# Substitutions in an antibody Fv against a DUF7668 protein

The target, a DUF7668 domain-containing protein from Asticcacaulis endophyticus: MPLVWKGIFVEIVSRFISGDYALSSRPVGVCEITPDRAEFIAAQIASYGDDLIELSDETWSRSVYVWMDGYWEVIIDLCMKDQGVSDLALLAKIYEGEDEKFIFKVESVYVP

The starting Fv: VH: QVQLQQSRAELARPGASVKMSCKASGYTFTKYSIQWVKQRPGQALEWIGYILILKGNTKNNQKFKDKATLTADKSSSTAYMQLSSLTSDDSAVYYCARKSRLSVYWGQGTTLTVSS VL: DIVLTQSPAILSVTPGDSVSLSCRASQSVLMVLHWYQQRSHESPRLLITYVTLLASGIPSRFSGNGSGTDFTLNINSVETEDFGMYFCQQTYQHPPTFGGGTKLEIK

Computed backbone of the complex, before any changes:
């Protein structure tokens, strides 16, 4: 996982921890999440039965990213207070933008 | 090695209940959910639900809401599924599974036969 | 519930042939589609996850492609151990659902 991508995902998860599931306050290059999708993500995290915490370095050894014709599909196992790295996953797409910049779109959070 | 050992085949009468088990070994039981799947002969697999072992939360397919109850015993590393009000439609093989990113570990299945 | 329709129902081939199995979803499941193999009297076995990601221990003759509603499992140069049932599964929306399967049998 590239260091630039790790940093962006750490910031995304930080917003979820603070209750910003729509990513209304977000890093440059991160897409806002629609209200319906944000509500779904919030419900999935809340129903997991443990508290979401910041991503730890352990998650990166389990994370996967795959080139799909035109974008990267990324899957990151989220970290929970008591469980540590869990099977609750964040799914995202990463697009190449101008000047080697990336665009990040969170697709979902749930137990796949 | 991750292993899921399921309980032996069951024969039950209509209207009865049965409780089958799925004993996990080779990993930290509380770190993963246990999923349950039904397969009738010649039919597609059906997802029943899962249990989050650490705190015992469950999520069930609405189809099985009043049929299947999922529980676990952390001290014995064993997940359970109870099927109630049995009918002939409940005759199937039932699998437990533990999912990870690039692997799914399946139990060997428990066959349930509901006689007339 | 999302319905997955697999075709063909039965595919008869000779070892060494290359084949493609189809899975179509009743609505978009994005890339959240998985492929399983089930041999006679065995538990299911994960082959492909998220359309294209090869599961642990699965040989590279298996591959997948597609997106949205239309997905394919490819088996390049079928081996005798590959005969059995193949199922697709979506986990994009609960409840997760499985396709009806394709039986791969020896010609």
């Amino acid at each position: 996982m590239p260091l630039v991508w790790k940093g962006i995902f750490v910031e995304i998860v930080s917003r979820f921890i603070s209750g910003d599931y729509a990513l209304s306050s977000r890093p440059v290059g991160v897409c806002e999440i629609t209200p319906d999708r944000a509500e779904f993500i919030a419900a999935q995290i809340a129903s997991y039965g443990d508290d979401l915490i910041e991503l730890s370095d352990e998650t990166w050894s389990r994370s996967v990213y795959v080139w799909m014709d035109g974008y990267w599909e990324v899957i990151i196992d989220l970290c929970m207070k008591d469980q540590g790295v869990s099977d609750l996953a964040l799914l995202a797409k990463i697009y190449e933008g101008e000047d080697e910049k990336f665009i990040f779109k969170v697709e979902s959070v749930y137990v796949p | 090695q991750v292993q899921l050992q399921q309980s032996r085949a069951e024969l039950a009468r209509p209207g009865a209940s049965v409780k089958m088990s799925c004993k996990a070994s080779g990993y930290t039981f509380t770190k993963y959910s246990i999923q349950w799947v039904k397969q009738r002969p010649g039919q597609a697999l059906e997802w029943i639900g899962y249990i989050l072992i650490l705190k015992g939360n469950t999520k069930n397919n609405q189809k099985f809401k009043d049929k299947a109850t999922l529980t676990a015993d952390k001290s014995s590393s064993t997940a359970y599924m109870q099927l109630s009000s049995l009918t002939s439609d409940d005759s199937a093989v039932y699998y437990c599974a533990r999912k990870s990113r690039l692997s799914v570990y399946w139990g060997q299945g428990t066959t349930l036969t509901v006689s007339s | 519930d999302i319905v997955l329709t697999q075709s063909p129902a039965i595919l008869s081939v000779t070892p060494g042939d290359s084949v493609s199995l189809s899975c179509r979803a009743s609505q978009s499941v994005l890339m959240v589609l998985h492929w399983y193999q089930q041999r006679s009297h065995e538990s299911p076995r994960l082959l492909i996850t998220y359309v294209t990601l090869l599961a642990s221990g699965i040989p590279s003759r298996f591959s997948g492609n597609g997106s949205g509603t239309d997905f394919t499992l490819n088996i390049n140069s079928v081996e005798t151990e590959d005969f059995g049932m193949y199922f697709c599964q979506q986990t994009y929306q609960h409840p997760p659902t499985f396709g009806g399967g394709t039986k791969l049998e020896i010609k």

The site combines nonpolar target strand residues, including V64, V66, I75 and L91, with a polar loop carrying D82, Q83 and D87, the helix residue Y48, and the terminal Y110, V111 and P112. Binder residues are marked VH or VL, and numbering is sequential along each chain.

All structures and effects on binding are computed, not measured, and may be mistaken. Each mutant is made from, and compared with, the incumbent, the best design so far.

## 1. VL L30Y + VL T52L

What do larger side chains do in CDR-L1 and CDR-L2?

Prediction: The mutant ranks worse. VL Y30 rests against target K93 and E107, where leucine only grazes E107. However, VL L52 gives up threonine's packing on target M68 for marginal contact with V66 and W67. Either substitution could be responsible.

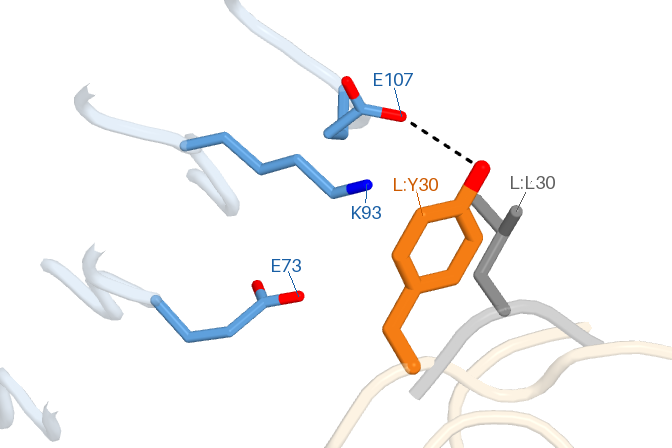
VL L30Y, with the old side chain gray, the new one orange, and target E73, K93 and E107 blue. These views use one predicted model apiece and draw its polar contacts as dashes; the description keeps to bonds found in a majority of the models.

## 2. VH L54D + VH K55R + VH R101L

How does the design respond to rearranged charges in CDR-H2 and CDR-H3?

Prediction: It scores far below the incumbent. Originally, VH L54 lies against target D82 and Q83, VH K55 forms a salt bridge with D82, and VH R101 meets target V64. The mutant cannot be placed reliably, so repulsion between the new aspartate and target D82 is only a possibility.

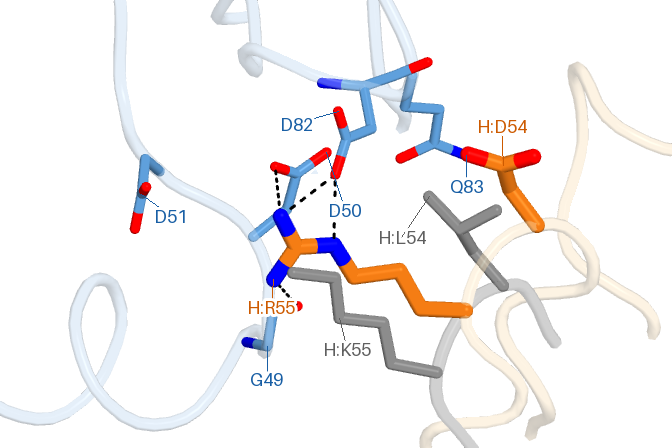
VH L54D + VH K55R beside target D50, D82 and Q83.

## 3. VL Y50D

Can aspartate stand in for an aromatic ring in CDR-L2?

Prediction: The modelled interface deteriorates. VL Y50 covers target I75, L91 and P112, whereas aspartate keeps only I75 and adds a hydrogen bond to target Y110. Elsewhere, VH R101 gains a salt bridge to target D77, and VH T30 loses its bond to target Q83. This nonpolar patch probably suits a broad ring better than a small charge.

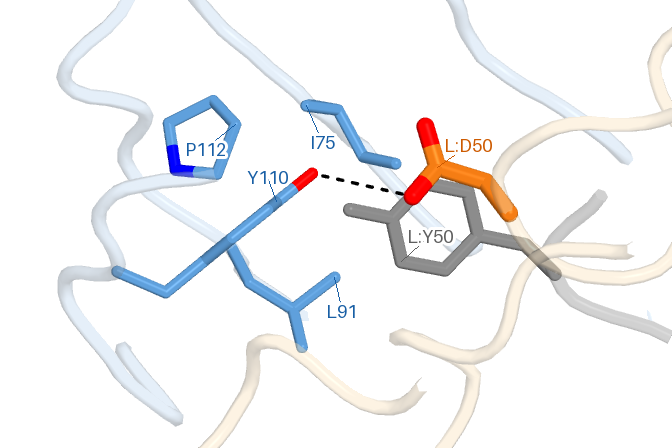
VL Y50D with target I75, L91, Y110 and P112.

## 4. VH S33K + VH L52Y

What follows from adding bulk to CDR-H1 and CDR-H2?

Prediction: Predicted affinity decreases sharply. In the incumbent, VH S33 hydrogen-bonds to target D87 and VH L52 leans on target Y48. Lysine might seem a natural partner for D87, but no dependable pose emerges. Crowding by either larger side chain is a plausible cause.

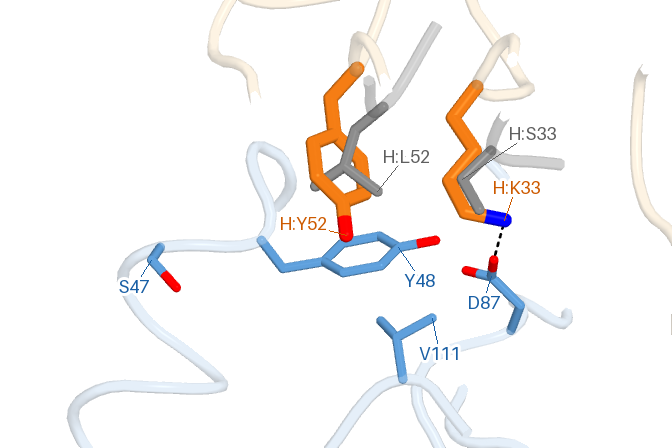
VH S33K + VH L52Y near target Y48, D87 and V111.

## 5. VH Y32D + VH K55I + VL H94M

Suppose one acidic and two nonpolar side chains arrive together: what happens?

Prediction: This mutant is predicted to bind much worse. Isoleucine cannot reproduce the salt bridge from VH K55 to target D82. The other original contacts are faint, VH Y32 with target R62 and Q83, and VL H94 with target V111. With the new binding geometry uncertain, the contacts do not identify a cause.

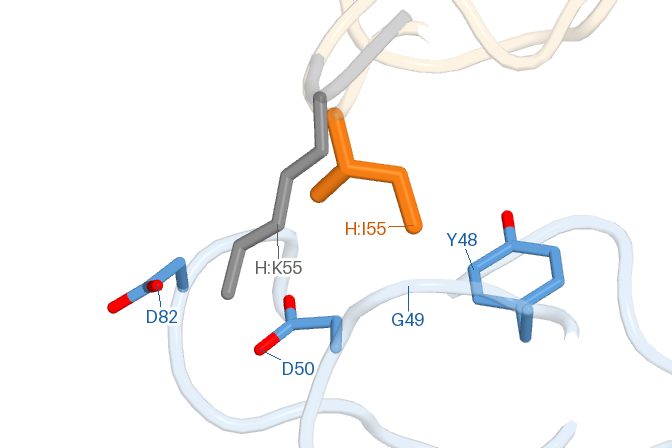
VH K55I laid onto the incumbent's pose, near target Y48, G49, D50 and D82.

## 6. VH K31L + VL T52Y

How do leucine and tyrosine fare in place of two polar residues?

Prediction: The pair ranks far worse. VH K31 bonds to target Q83 through its backbone, which leucine could also do in principle. VL T52 sits against target M68, where a ring may be too large, but there is no trustworthy model of the mutant complex to confirm this.

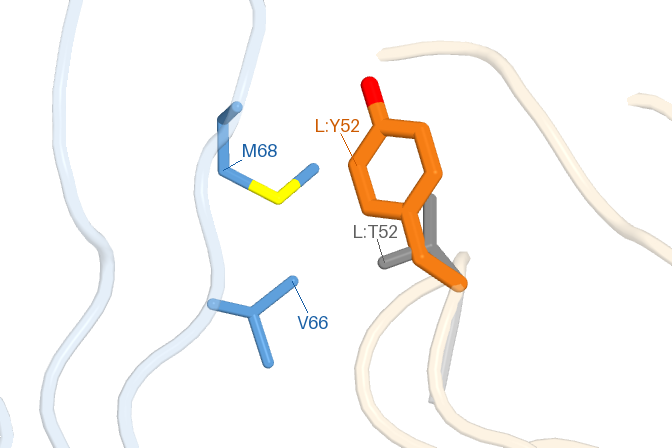
VL T52Y laid onto the incumbent's pose, beside target V66 and M68.

## 7. VH L52D + VH R101S

What about short, polar side chains in CDR-H2 and CDR-H3?

Prediction: The modelled interface deteriorates severely. VH L52 and VH R101 originally pack against target Y48 and V64, respectively. Aspartate and serine offer much less hydrocarbon surface, which may explain why the mutant finds no convincing position on the target.

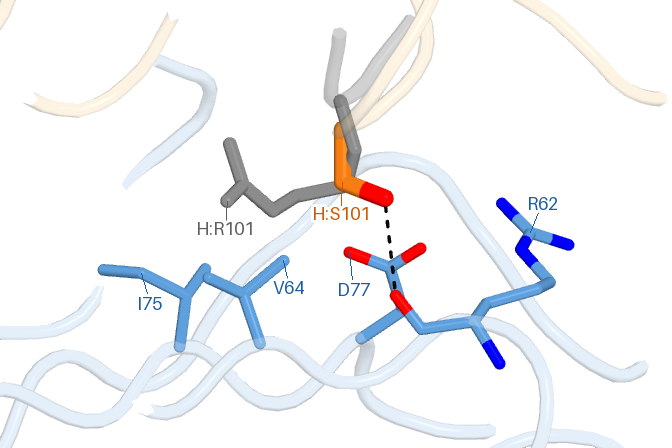
VH R101S with target R62, V64, I75 and D77.

## 8. VH L54N

Does it matter if a CDR-H2 leucine becomes an amide of similar size?

Prediction: The ranking is essentially unchanged, and the incumbent stays. Leucine's packing on target D82 and Q83 gives way to glancing contact with G49, D50 and D82. The VH K55 salt bridge to target D82 and the VL T52 contact with target M68 also disappear, suggesting that neither is essential.

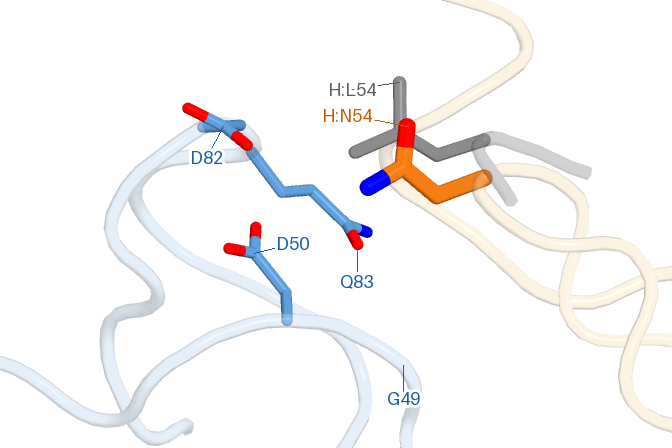
VH L54N among target G49, D50, D82 and Q83.

## 9. VH Q35L + VL L53T + VL Y92V

What comes of a leucine in CDR-H1 and two smaller, branched residues in VL?

Prediction: The combination scores far below the incumbent. Threonine offers less nonpolar surface where VL L53 meets target V64 and V66, and valine lacks the hydroxyl of VL Y92, a residue that hydrogen-bonds to target R37. VH Q35 only brushes target V111 and P112. The mutant's pose is unresolved, and the three effects cannot be separated.

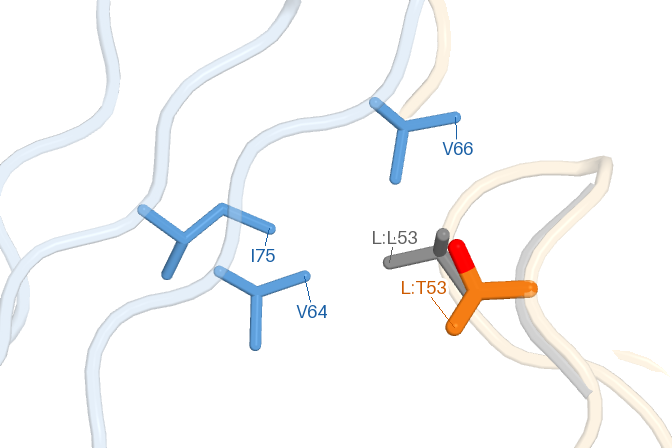
VL L53T laid onto the incumbent's pose, with target V64, V66 and I75.

## 10. VL L53F

How does phenylalanine compare with leucine at this CDR-L2 position?

Prediction: Predicted affinity decreases. The ring contacts target E73, L91 and K93 instead of V64 and V66. Meanwhile, VH K31 loses its backbone bond to target Q83, and VL T52 leaves target M68. The binder appears to shift, implying that shape matters here as well as hydrophobicity.

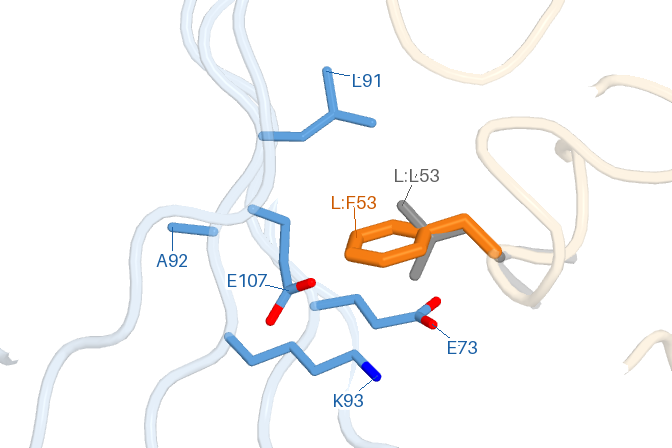
VL L53F, with the old binder laid onto the new pose, near target E73, L91 and K93.

## 11. VH Y32H + VL P96H

What does a new histidine in each chain do?

Prediction: The mutant ranks better and becomes the incumbent. In CDR-L3, VL H96 reaches target P112, whereas proline has no lasting contact. VH H32 in CDR-H1 stays peripheral, skimming target D87 instead of R62 and Q83.

VH N57 gains a hydrogen bond to the target Y48 backbone, and VL M31 and VL Y50 gain packing on target I75 and V64, respectively. The VH K31 bond to target Q83 and the VL T52 contact with target M68 are lost. Closer packing around the target's terminus may help, though neither histidine is tested alone.

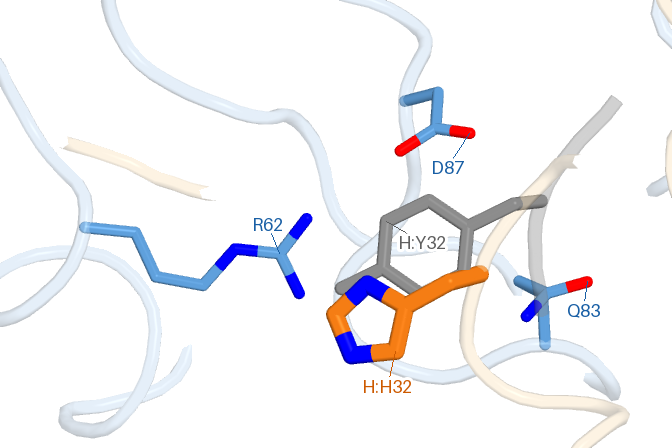
VH Y32H near target R62, Q83 and D87.

## 12. VH S33G

What happens when a CDR-H1 side chain is removed altogether?

Prediction: Predicted affinity increases, and the glycine is carried forward. Serine bonds to target D87 through both side chain and backbone, while glycine keeps just the backbone bond. VH R101 trades target R62 for packing on V64 and I75 and a salt bridge with D77, and VL H94 loses its packing on target V111. A smaller residue may let neighbouring loops settle more favorably.

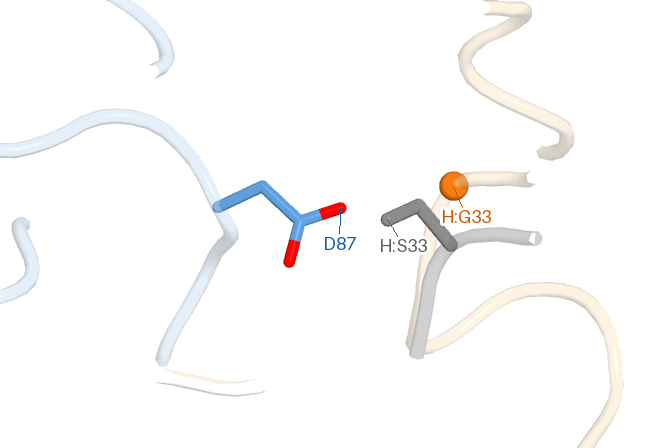
VH S33G beside target D87.

## 13. VH T30L + VH L102Q + VL L30Y

What is the effect of adding one leucine and replacing two others?

Prediction: The mutant is predicted to bind worse. VH L30 exchanges a backbone hydrogen bond to target Q83 for packing, and VH Q102 in CDR-H3 abandons leucine's contact with target V64. VL Y30 keeps target K93 but loses L91. VH R101 also loses packing, and VL M31 its backbone bond to target E73. Reduced nonpolar contact is a likely contributor.

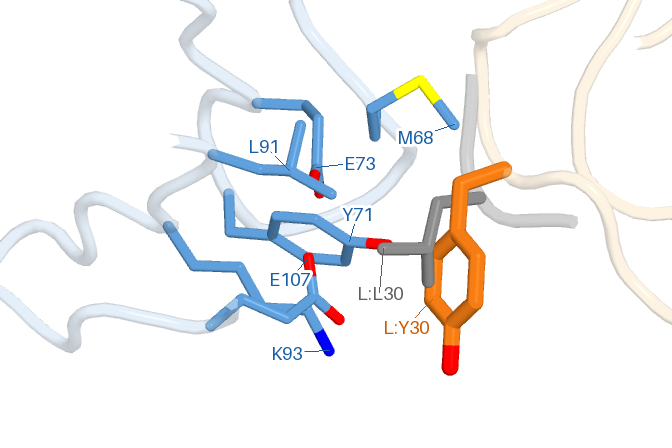
VL L30Y with target E73, L91, K93 and E107.

## 14. VH G33A + VH K55N + VL V32N

How does the interface take an added methyl group and two asparagines?

Prediction: The modelled interface improves, and all three substitutions enter the incumbent. VH A33 preserves the backbone bond to target D87. In CDR-H2, VH N55 hydrogen-bonds to the backbone of target Y48 and G49, where lysine by now merely rests on G49. In CDR-L1, VL N32 bonds to and packs against target Y110, which valine hardly reaches.

VL M31 adds packing on target V66 and L91, VH R101 leaves target I75 and D77 for R62, and VH T30 loses its bond to target Q83. The short amides seem well matched to nearby polar groups, but individual contributions are unknown.

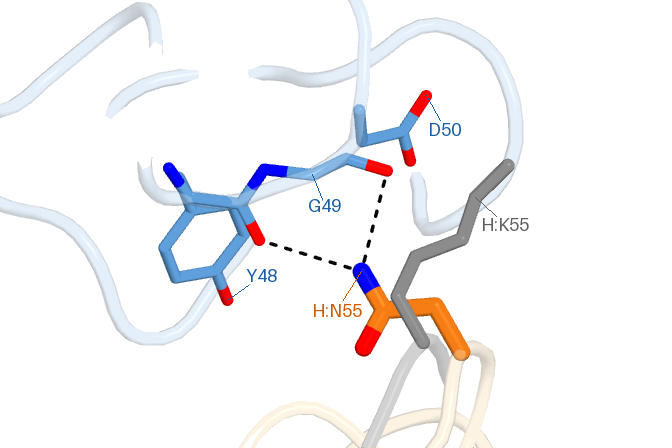
VH K55N beside target Y48, G49 and D50.

## 15. VH Y50T

Can threonine take the place of tyrosine in CDR-H2?

Prediction: The mutant scores below the incumbent. VH Y50 presses against target V111, while threonine makes no persistent contact. VH A33 loses its bond to target D87, and VH K99 its bond to the target P112 backbone, although VH R101 regains the salt bridge with target D77. The ring probably helps hold neighbouring contacts in register.

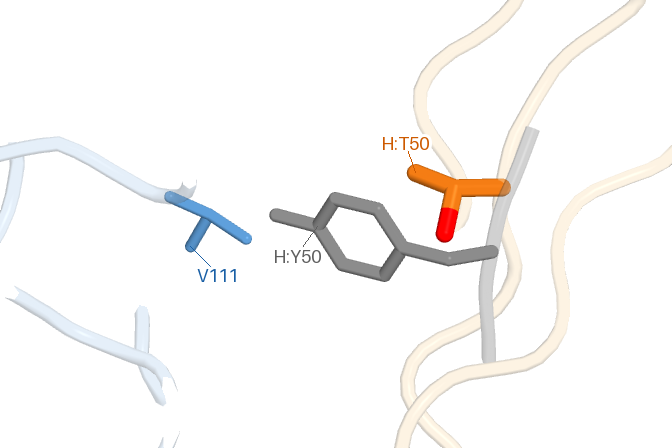
VH Y50T next to target V111.

## 16. VH R101H + VL N32F

What do rings bring to CDR-H3 and CDR-L1?

Prediction: Predicted affinity decreases greatly. VH H101 keeps target V64 and bonds to D77, but lacks arginine's packing on R62 and its bond to the S61 backbone. VL F32 contacts target I75 and L91 instead of Y110. VL T91 and VL Y92 gain backbone bonds to target Y110, yet VH K99 loses target P112, and VL L30 loses target L91 and E107. The new contacts apparently cannot offset those displaced.

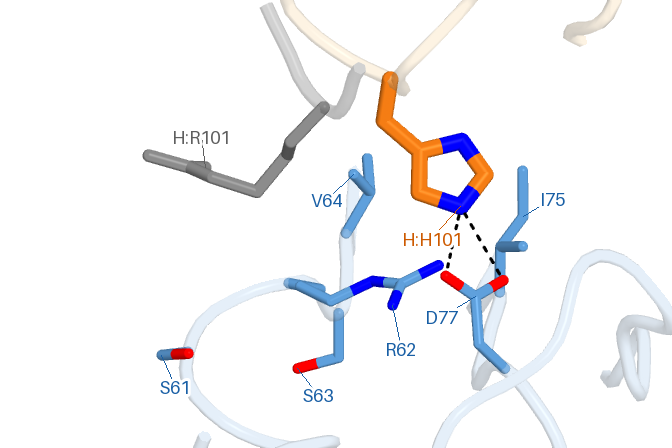
VH R101H with target S61, R62, V64 and D77.

## What this target wants from a binder

Mutant 14 is the best design overall: VH: QVQLQQSRAELARPGASVKMSCKASGYTFTKHAIQWVKQRPGQALEWIGYILILNGNTKNNQKFKDKATLTADKSSSTAYMQLSSLTSDDSAVYYCARKSRLSVYWGQGTTLTVSS VL: DIVLTQSPAILSVTPGDSVSLSCRASQSVLMNLHWYQQRSHESPRLLITYVTLLASGIPSRFSGNGSGTDFTLNINSVETEDFGMYFCQQTYQHPHTFGGGTKLEIK

It carries VH Y32H + VH S33A + VH K55N + VL V32N + VL P96H and ranks far better than the start, with a confidently modelled interface.

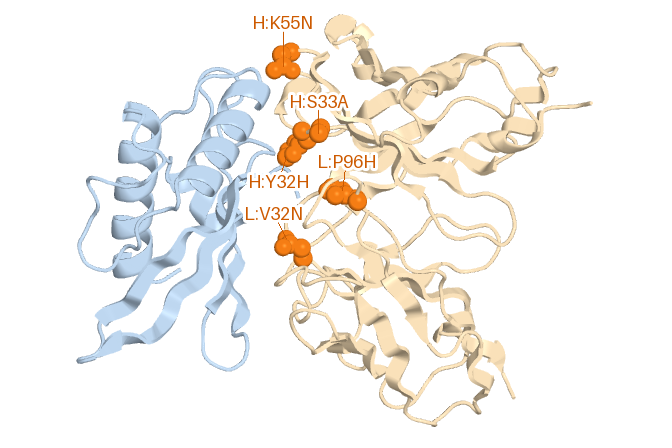
The whole final complex, with the target pale blue, the binder pale orange, and side chains that differ from the start as orange spheres.

The predictions favor nonpolar cover for the target's strands, supplied by VL L30, VL M31, VL Y50 and VL L53. Around target V111 and P112, they favor a ring at VH Y50, accompanied by hydrogen bonds to the target backbone from VH K99, VL H94 and VL H96. VH L52 packs against target Y48, and the long VH R101 spans target S61, R62 and V64.

At the polar contacts, the favored designs place glycine or alanine at VH 33, facing target D87. The best adds short amides at VH 55, for the backbone of target Y48 and G49, and at VL 32, for target Y110. VH 54 accepts leucine or asparagine, and salt bridges appear dispensable.

Single substitutions argue against aspartate at VL 50, threonine at VH 50 and phenylalanine at VL 53. Less certainly, because the evidence comes from combinations, the predictions discourage bulk at VH 33, VL 30 and VL 52, and replacing VH L52 or VH R101.